Designing a nanobody against Cas2

The target is Cas2, a bacterial CRISPR-associated protein, and the binder is a nanobody of 119 residues.

Target sequence: MASSKIVSYDLCAPGKDYKDLIDFIKSYSVWARVTESTWIIGTDETCVSLRDKLKQYTDSNDRLFVAALTEEAAWYNVKCDTDYLRNNL

Starting nanobody: QVQLVESGGGLVQAGGSLRLSCAASGSDSDFDFMGWYRQAPGKQRELVAAIVDGSSLLYADSVKGRFTISRDNAKNTVYLQMNSLKPGDTAVYYCNLQKEIDYAPLPYWGQGTQVTVSS

Here is the predicted structure of the unmutated complex.
Amino acid sequence: MASSKIVSYDLCAPGKDYKDLIDFIKSYSVWARVTESTWIIGTDETCVSLRDKLKQYTDSNDRLFVAALTEEAAWYNVKCDTDYLRNNL
Amino acid sequence: QVQLVESGGGLVQAGGSLRLSCAASGSDSDFDFMGWYRQAPGKQRELVAAIVDGSSLLYADSVKGRFTISRDNAKNTVYLQMNSLKPGDTAVYYCNLQKEIDYAPLPYWGQGTQVTVSS
């Protein structure tokens, strides 16, 4: 049973190609960009597995946070389509 | 109305090659994601290969060096060249094309094509 994960990051490295990180996130069939640095991803992977994959696209100064969602959420003025977000928590 | 037509599957002996095709019709705009998933009996569907944002190529570890994904933008067609096939590659292969709408994907899925690799 697939569950959704929230991903949050701080990306601080000058000259680092963050496009590869974003493209990796977009390789999942379920994702939404909630803010510039916060996404949801629908996946059966554990938080540890997803974090380890995301980490491949970061360096030692970057920060990552991954947690499983339990459907309850609230938002204000997010970037993504809110019906899509509601349907994929 | 977007429709996807997959082709190129079938039965092949181990070590052989197949080329899958997925052609989209009914869309007059580019796709932001073009990829292939596969699902073996009793297993979850897994990403095999993808072209993201027209430039980033991603492959599952199990197929790196053997499979090559490519596209023909003039025809909205994505291909998967599968070389050095192994029995473990046996699965139904699904084409998945996506457009990004409002910071989220709008996905289109093919019906699936069977690939069977005999030893």
């Amino acid at each position: 049973m697939a569950s959704s994960k929230i991903v949050s990051y701080d990306l601080c490295a000058p000259g680092k190609d963050y496009k590869d990180l974003i493209d990796f996130i977009k390789s999942y069939s379920v994702w939404a960009r909630v803010t510039e640095s916060t996404w949801i991803i629908g996946t059966d992977e554990t938080c540890v597995s997803l974090r380890d994959k995301l980490k491949q696209y970061t360096d030692s100064n970057d920060r990552l946070f991954v947690a499983a969602l339990t459907e309850e959420a609230a938002w204000y003025n997010v970037k993504c389509d809110t019906d899509y977000l509601r349907n994929n928590l | 109305q977007v429709q996807l037509v997959e082709s190129g599957g079938g039965l092949v002996q181990a070590g052989g090659s197949l080329r899958l095709s997925c052609a989209a019709s009914g869309s007059d705009s580019d796709f932001d994601f073009m990829g292939w998933y596969r699902q073996a009996p009793g297993k979850q569907r897994e990403l095999v290969a993808a072209i993201v944002d027209g430039s980033s190529l991603l492959y599952a570890d199990s197929v790196k060096g053997r499979f090559t994904i490519s596209r023909d933008n003039a025809k909205n067609t994505v291909y998967l060249q599968m070389n050095s096939l192994k029995p473990g590659d046996t699965a139904v292969y699904y084409c998945n094309l996506q457009k990004e709408i409002d910071y989220a994907p709008l996905p289109y899925w093919g019906q699936g094509t069977q690939v069977t690799v005999s030893s």

The site on Cas2 runs from a helix bearing Lys19, Asp23 and Lys26, through a short loop, to a strand bearing Trp31, Ala32 and Arg33. Beside it lie the loop from Lys79 to Asp81 and the helical residue Tyr84. Numbering is sequential along each chain and follows no antibody scheme.

Every structure and every change in binding described here is a computed prediction, not a measurement. Each design makes one swap in the incumbent, the best nanobody so far, and is ranked against it.

1. What happens with F33Q, in CDR1, where the binder's Phe33 rests against the target's Ser27? The design ranks worse, and the starting nanobody remains the incumbent. Gln33 forms a hydrogen bond to the backbone of the target's Lys26, but the packing on Ser27 is gone. A flexible polar side chain seems a poor trade for a broad ring lying against the helix.

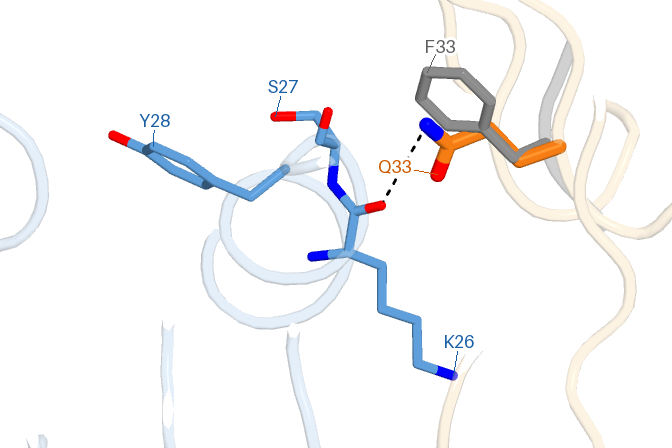
F33Q near Lys26, Ser27 and Tyr28, with the old side chain in gray, the new one in orange and the target's residues in blue. Here and below, any dashes link polar atoms that lie close in one sampled model; the text counts only contacts that most of the models share.

2. How does A104G fare, given that Ala104 in CDR3 sits against the target's Ala32 and Tyr84? It ranks far worse and is dropped. The nanobody can no longer be placed on Cas2 with confidence. Glycine removes a methyl group and loosens the backbone, so the loop plausibly loses both a hydrophobic contact and some of its shape.

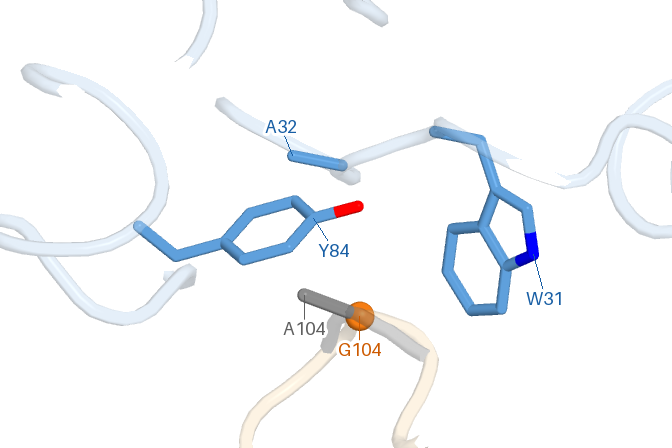
A104G with the target's Trp31, Ala32 and Tyr84.

3. Gln98 in CDR3 only grazes the target's Lys26, Tyr28, Ser29 and Trp31, so what does Q98K do? The ranking is about the same, and Gln98 stays. Lys98 hydrogen-bonds to the backbone of Tyr28, while the binder's Leu58 loses its contact with the target's Phe24. The gain may be too small to matter, or the loss may offset it.

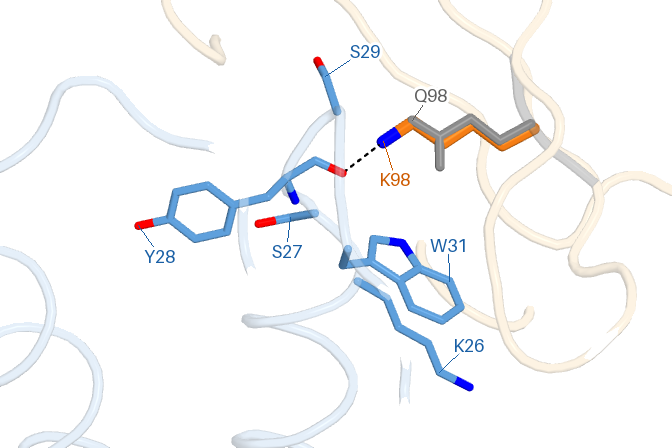
Q98K beside the target's Lys26, Tyr28, Ser29 and Trp31.

4. What comes of P105M, replacing the CDR3 proline that lies against the target's Trp31 and Tyr84? This design ranks far worse, so the proline is kept. No reliable binding arrangement emerges. Proline restrains the backbone and offers a compact ring to aromatic neighbors, and a long, flexible methionine probably does neither job.

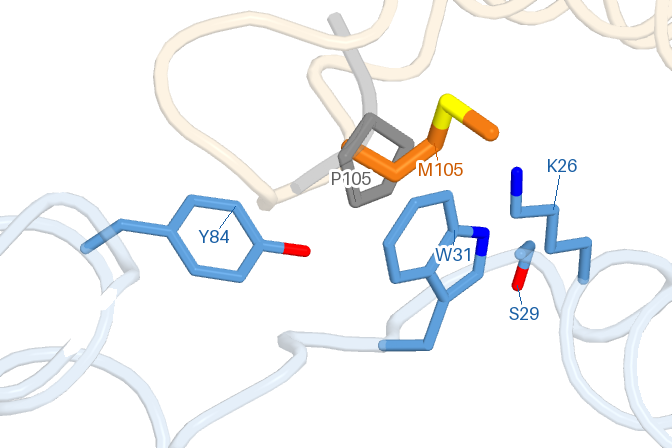
P105M with the target's Ser29, Trp31 and Tyr84.

5. Glu100 in CDR3 forms a salt bridge with the target's Lys26 and leans on Trp31; how does E100Y compare? It ranks worse and is set aside. Tyr100 packs against both residues but has no charge to offer Lys26, which now pairs with the binder's Asp53. The binder's Phe33 and Leu58 also lose their packing on Ser27 and Phe24. Ring contacts apparently cannot make up for the original charge pair.

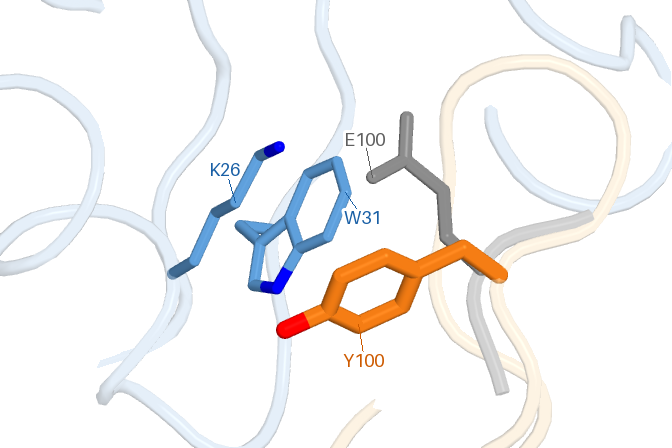
E100Y next to the target's Lys26 and Trp31.

6. What about D102H, where Asp102 in CDR3 touches the target's Asp81 and shares a backbone hydrogen bond with it, despite their like charges? The design ranks about level, and the incumbent stands. His102 keeps the bond and the packing without the like charge, though the binder's Leu58 slips off Phe24. The backbone bond may matter more here than the side chain's charge.

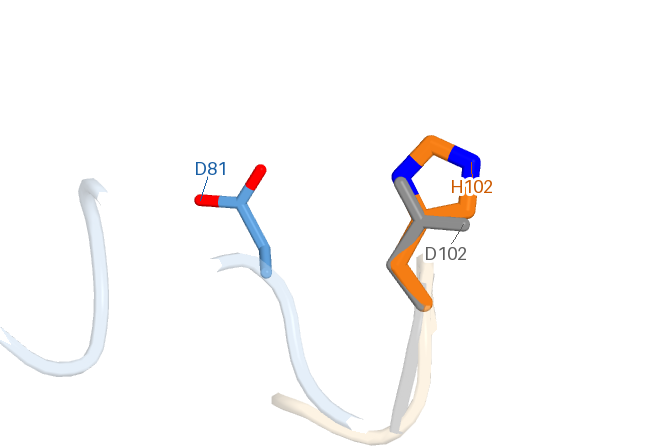
D102H alongside the target's Asp81.

7. How does A104F do, putting an aromatic ring where Ala104 meets the target's Ala32 and Tyr84? The result ranks worse, and alanine stays. Phe104 touches both residues and reaches Asp81, but the binder's Asp102 stops packing on Asp81. The ring is probably too bulky for this space and crowds its neighbor.

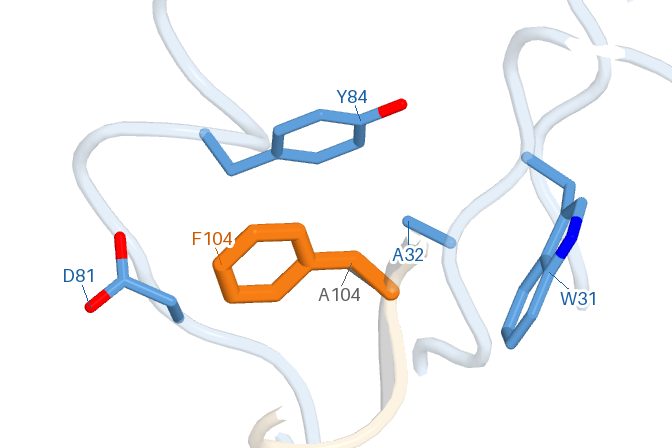
A104F among the target's Trp31, Ala32, Asp81 and Tyr84.

8. What does A104V do at the same spot, against the target's Ala32 and Tyr84? It ranks better and becomes the incumbent. Val104 keeps both contacts and adds Asp81 without displacing the binder's Asp102. The likely explanation is size: valine fills the space more fully than glycine or alanine, without the crowding of phenylalanine.

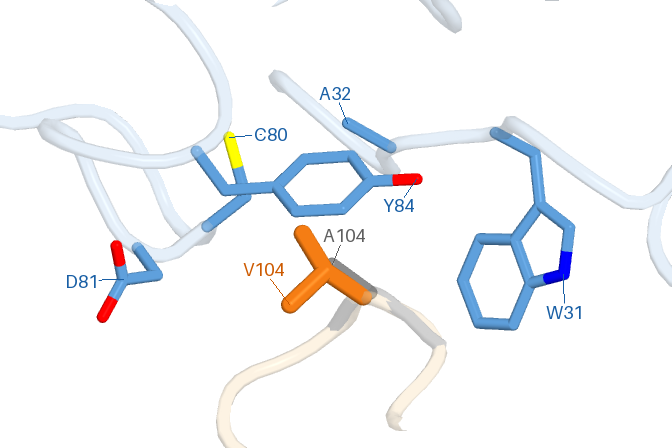
A104V with the target's Ala32, Cys80, Asp81 and Tyr84.

9. What follows from E100M, given Glu100's salt bridge to the target's Lys26 and its contact with Trp31? The design ranks far worse and is discarded. Its position on Cas2 becomes uncertain. Methionine, like tyrosine, lacks the negative charge, which suggests that the salt bridge helps anchor CDR3. Tyrosine's ring may have offered partial compensation that methionine cannot.

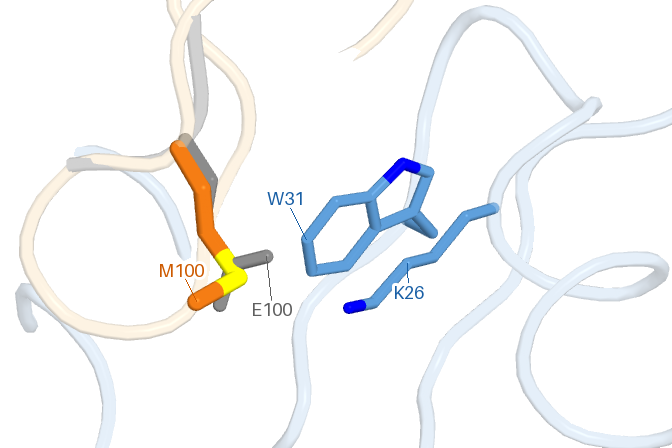
E100M near the target's Lys26 and Trp31.

10. Asp53 in CDR2 pairs with the target's Lys19 but also lies near the like charge of Asp23, so how does D53K turn out? It ranks far worse, leaving Asp53 in place. The salt bridge disappears, and Lys53 ends up close to the target's Lys26 without pairing with Asp23. A positive charge is probably unwelcome near these two target lysines.

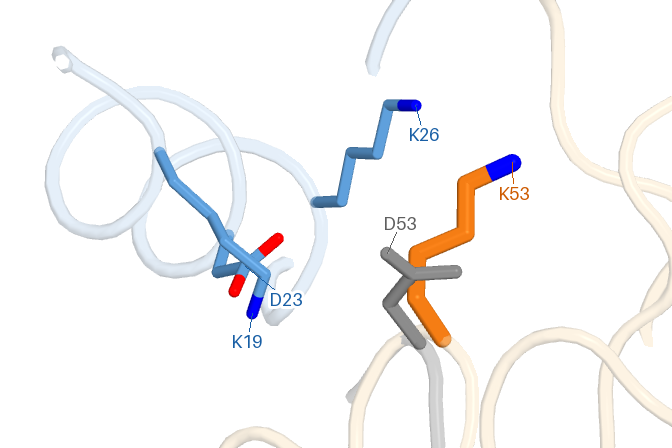
D53K with the target's Lys19, Asp23 and Lys26.

11. What is the effect of Y103F, when Tyr103 in CDR3 lies against the target's Arg33, Lys79 and Cys80, bonding to Arg33 backbone to backbone and also hydrogen-bonding to Lys79? The ranking hardly moves, and tyrosine is retained. Phe103 keeps the packing and the backbone bond. The bond to Lys79 is lost, as is the contact of the binder's Val104 with Asp81. The ring and backbone appear to do most of the work.

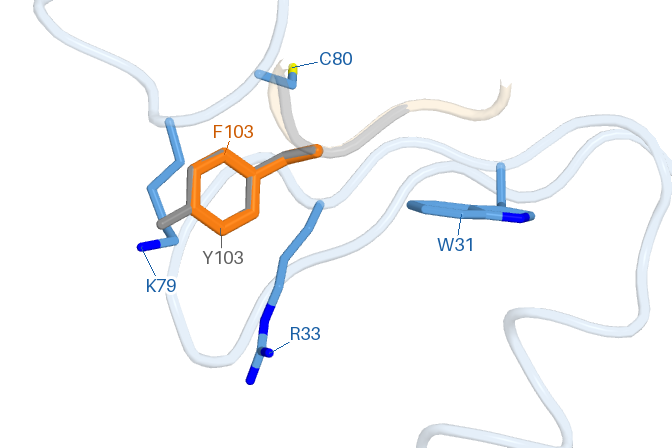
Y103F against the target's Arg33, Lys79 and Cys80.

12. How does S56M fare in CDR2, where Ser56 touches and hydrogen-bonds to the target's Asp23? This design ranks better and takes over as the incumbent, carrying Val104 with it. Met56 gives up the hydrogen bond but spreads across the target's Asp20, Asp23, Phe24 and Tyr57, and the binder's Val52 gains contact with Lys26. Covering this partly aromatic patch is likely worth more than a small polar bond that water could also supply.

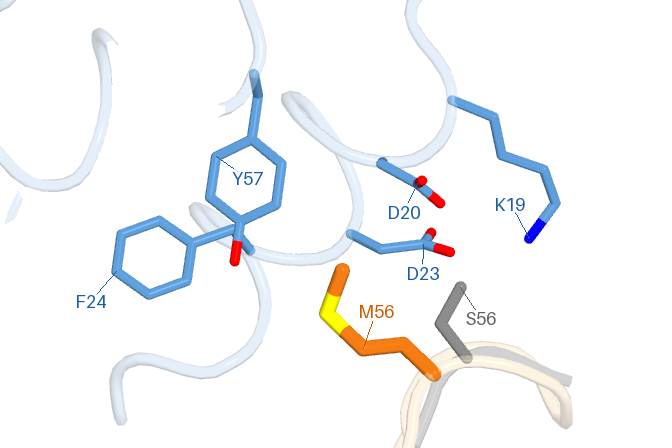
S56M with the target's Asp20, Asp23, Phe24 and Tyr57.

13. What does P105L do, putting a branched hydrophobic side chain where Pro105 meets the target's Trp31 and Tyr84? It ranks far worse and is not kept. As with methionine, the prediction settles on no dependable complex. Hydrophobicity alone seems insufficient, which points to proline's shape or its restraint on the backbone.

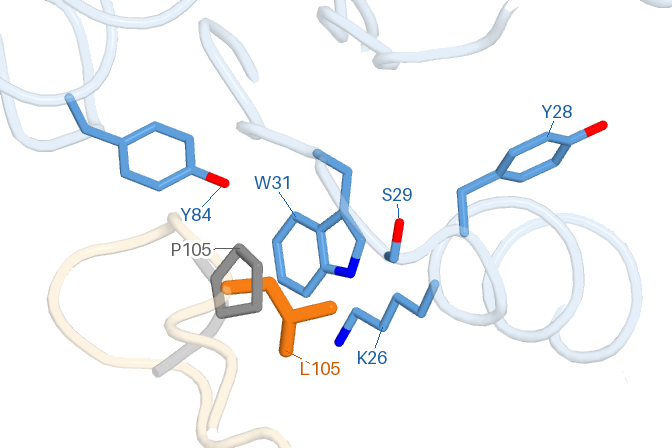
P105L near the target's Ser29, Trp31 and Tyr84.

14. And D53S, at the CDR2 aspartate that bridges to the target's Lys19 while sitting close to Asp23? The two designs rank about the same, so Asp53 stays. Ser53 loses the salt bridge but removes the like charge and hydrogen-bonds to Asp23, plausibly an even trade. This suggests that the trouble with lysine came from what it introduced more than from the missing bridge.

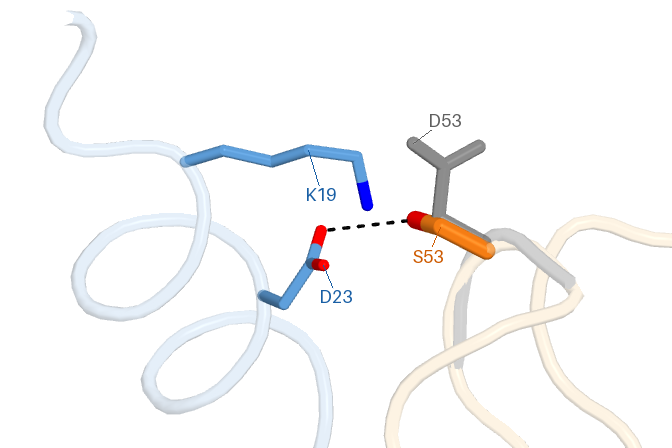
D53S beside the target's Lys19 and Asp23.

15. What happens with D102P, where Asp102 packs on the target's Asp81 and bonds to its backbone? The design ranks far worse, and the incumbent holds. Pro102 makes no lasting contact with Cas2. The binder's Val104 leaves Asp81 and its Met56 leaves Tyr57, although framework Gln44 gains a hydrogen bond to the target's Asp44. Proline has no backbone NH and restricts the loop's shape, so it probably prevents the pairing that aspartate and histidine both allow.

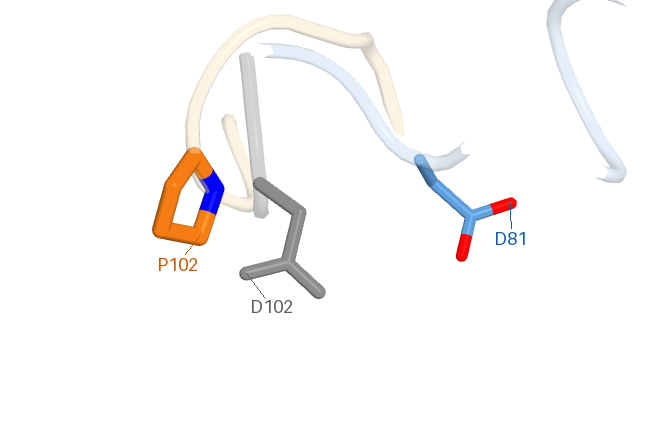
D102P with the target's Asp81.

16. How does P105H compare, with a polar ring in place of the proline that rests on the target's Trp31 and Tyr84? It ranks far worse and is rejected. The nanobody shifts on Cas2, and His105 packs on Ser29 and Trp31 and hydrogen-bonds to their backbones. The binder's Leu106 and Pro107 pick up Tyr84 and Val30, but its Phe33 and Val52 lose their packing on the helix. Taken with methionine and leucine, this suggests that proline holds CDR3 in a shape that lets the other loops seat.

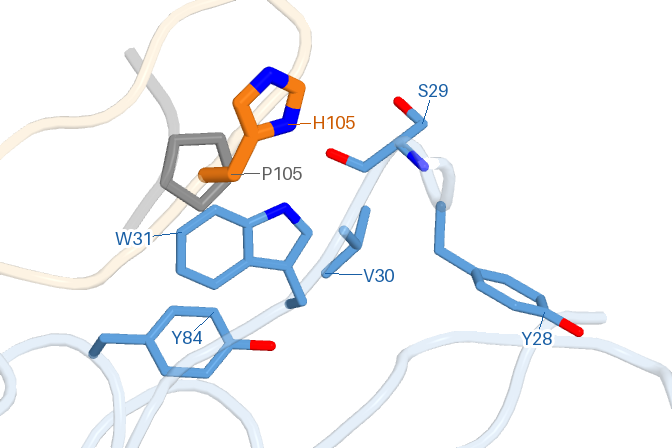
P105H among the target's Ser29, Val30, Trp31 and Tyr84.

17. What does Q98R bring, where Gln98 only brushes the target's Lys26, Tyr28, Ser29 and Trp31? It ranks better and becomes the incumbent. Arg98 hydrogen-bonds to the backbones of both Lys26 and Tyr28 and lies against Ser29. Since lysine made little difference, charge alone is an unlikely explanation. Arginine's broad guanidinium group can probably bridge backbone carbonyls at the helix end in a way that lysine's amine does not.

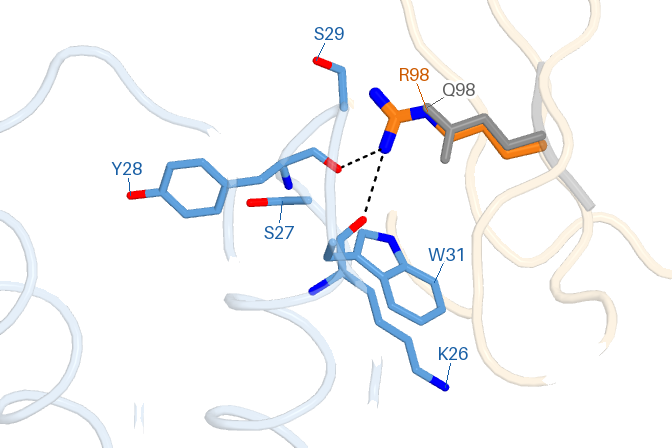
Q98R with the target's Lys26, Tyr28 and Ser29.

The best design overall combines A104V, S56M and Q98R. It ranks far better than the starting nanobody, and its interface is predicted with confidence.

Final nanobody: QVQLVESGGGLVQAGGSLRLSCAASGSDSDFDFMGWYRQAPGKQRELVAAIVDGSMLLYADSVKGRFTISRDNAKNTVYLQMNSLKPGDTAVYYCNLRKEIDYVPLPYWGQGTQVTVSS

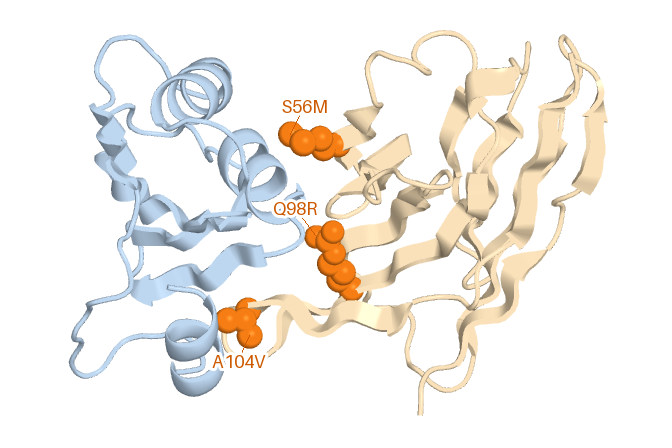
The whole final complex, with the target in pale blue, the binder in pale orange and the side chains that differ from the start as orange spheres.

So what does Cas2 want from a binder? The predictions favor a well-shaped CDR3 that carries much of the interface. It has arginine at 98 for the target backbone at Lys26 and Tyr28, and glutamate at 100 for Lys26. Position 102 needs a backbone able to pair with Asp81, and aspartate or histidine serves. An aromatic ring at 103 covers Arg33, Lys79 and Cys80, with its hydroxyl optional. Valine at 104 fits against Ala32 and Tyr84, and proline at 105 rests on Trp31 and Tyr84.

Along the target's helix, the predictions favor phenylalanine at binder position 33 against Ser27, methionine at 56 over Phe24 and Tyr57, and either aspartate or serine at 53. They weigh against glutamine at 33, lysine at 53, an uncharged replacement at 100, proline at 102, glycine or a bulky ring at 104, and giving up the proline at 105.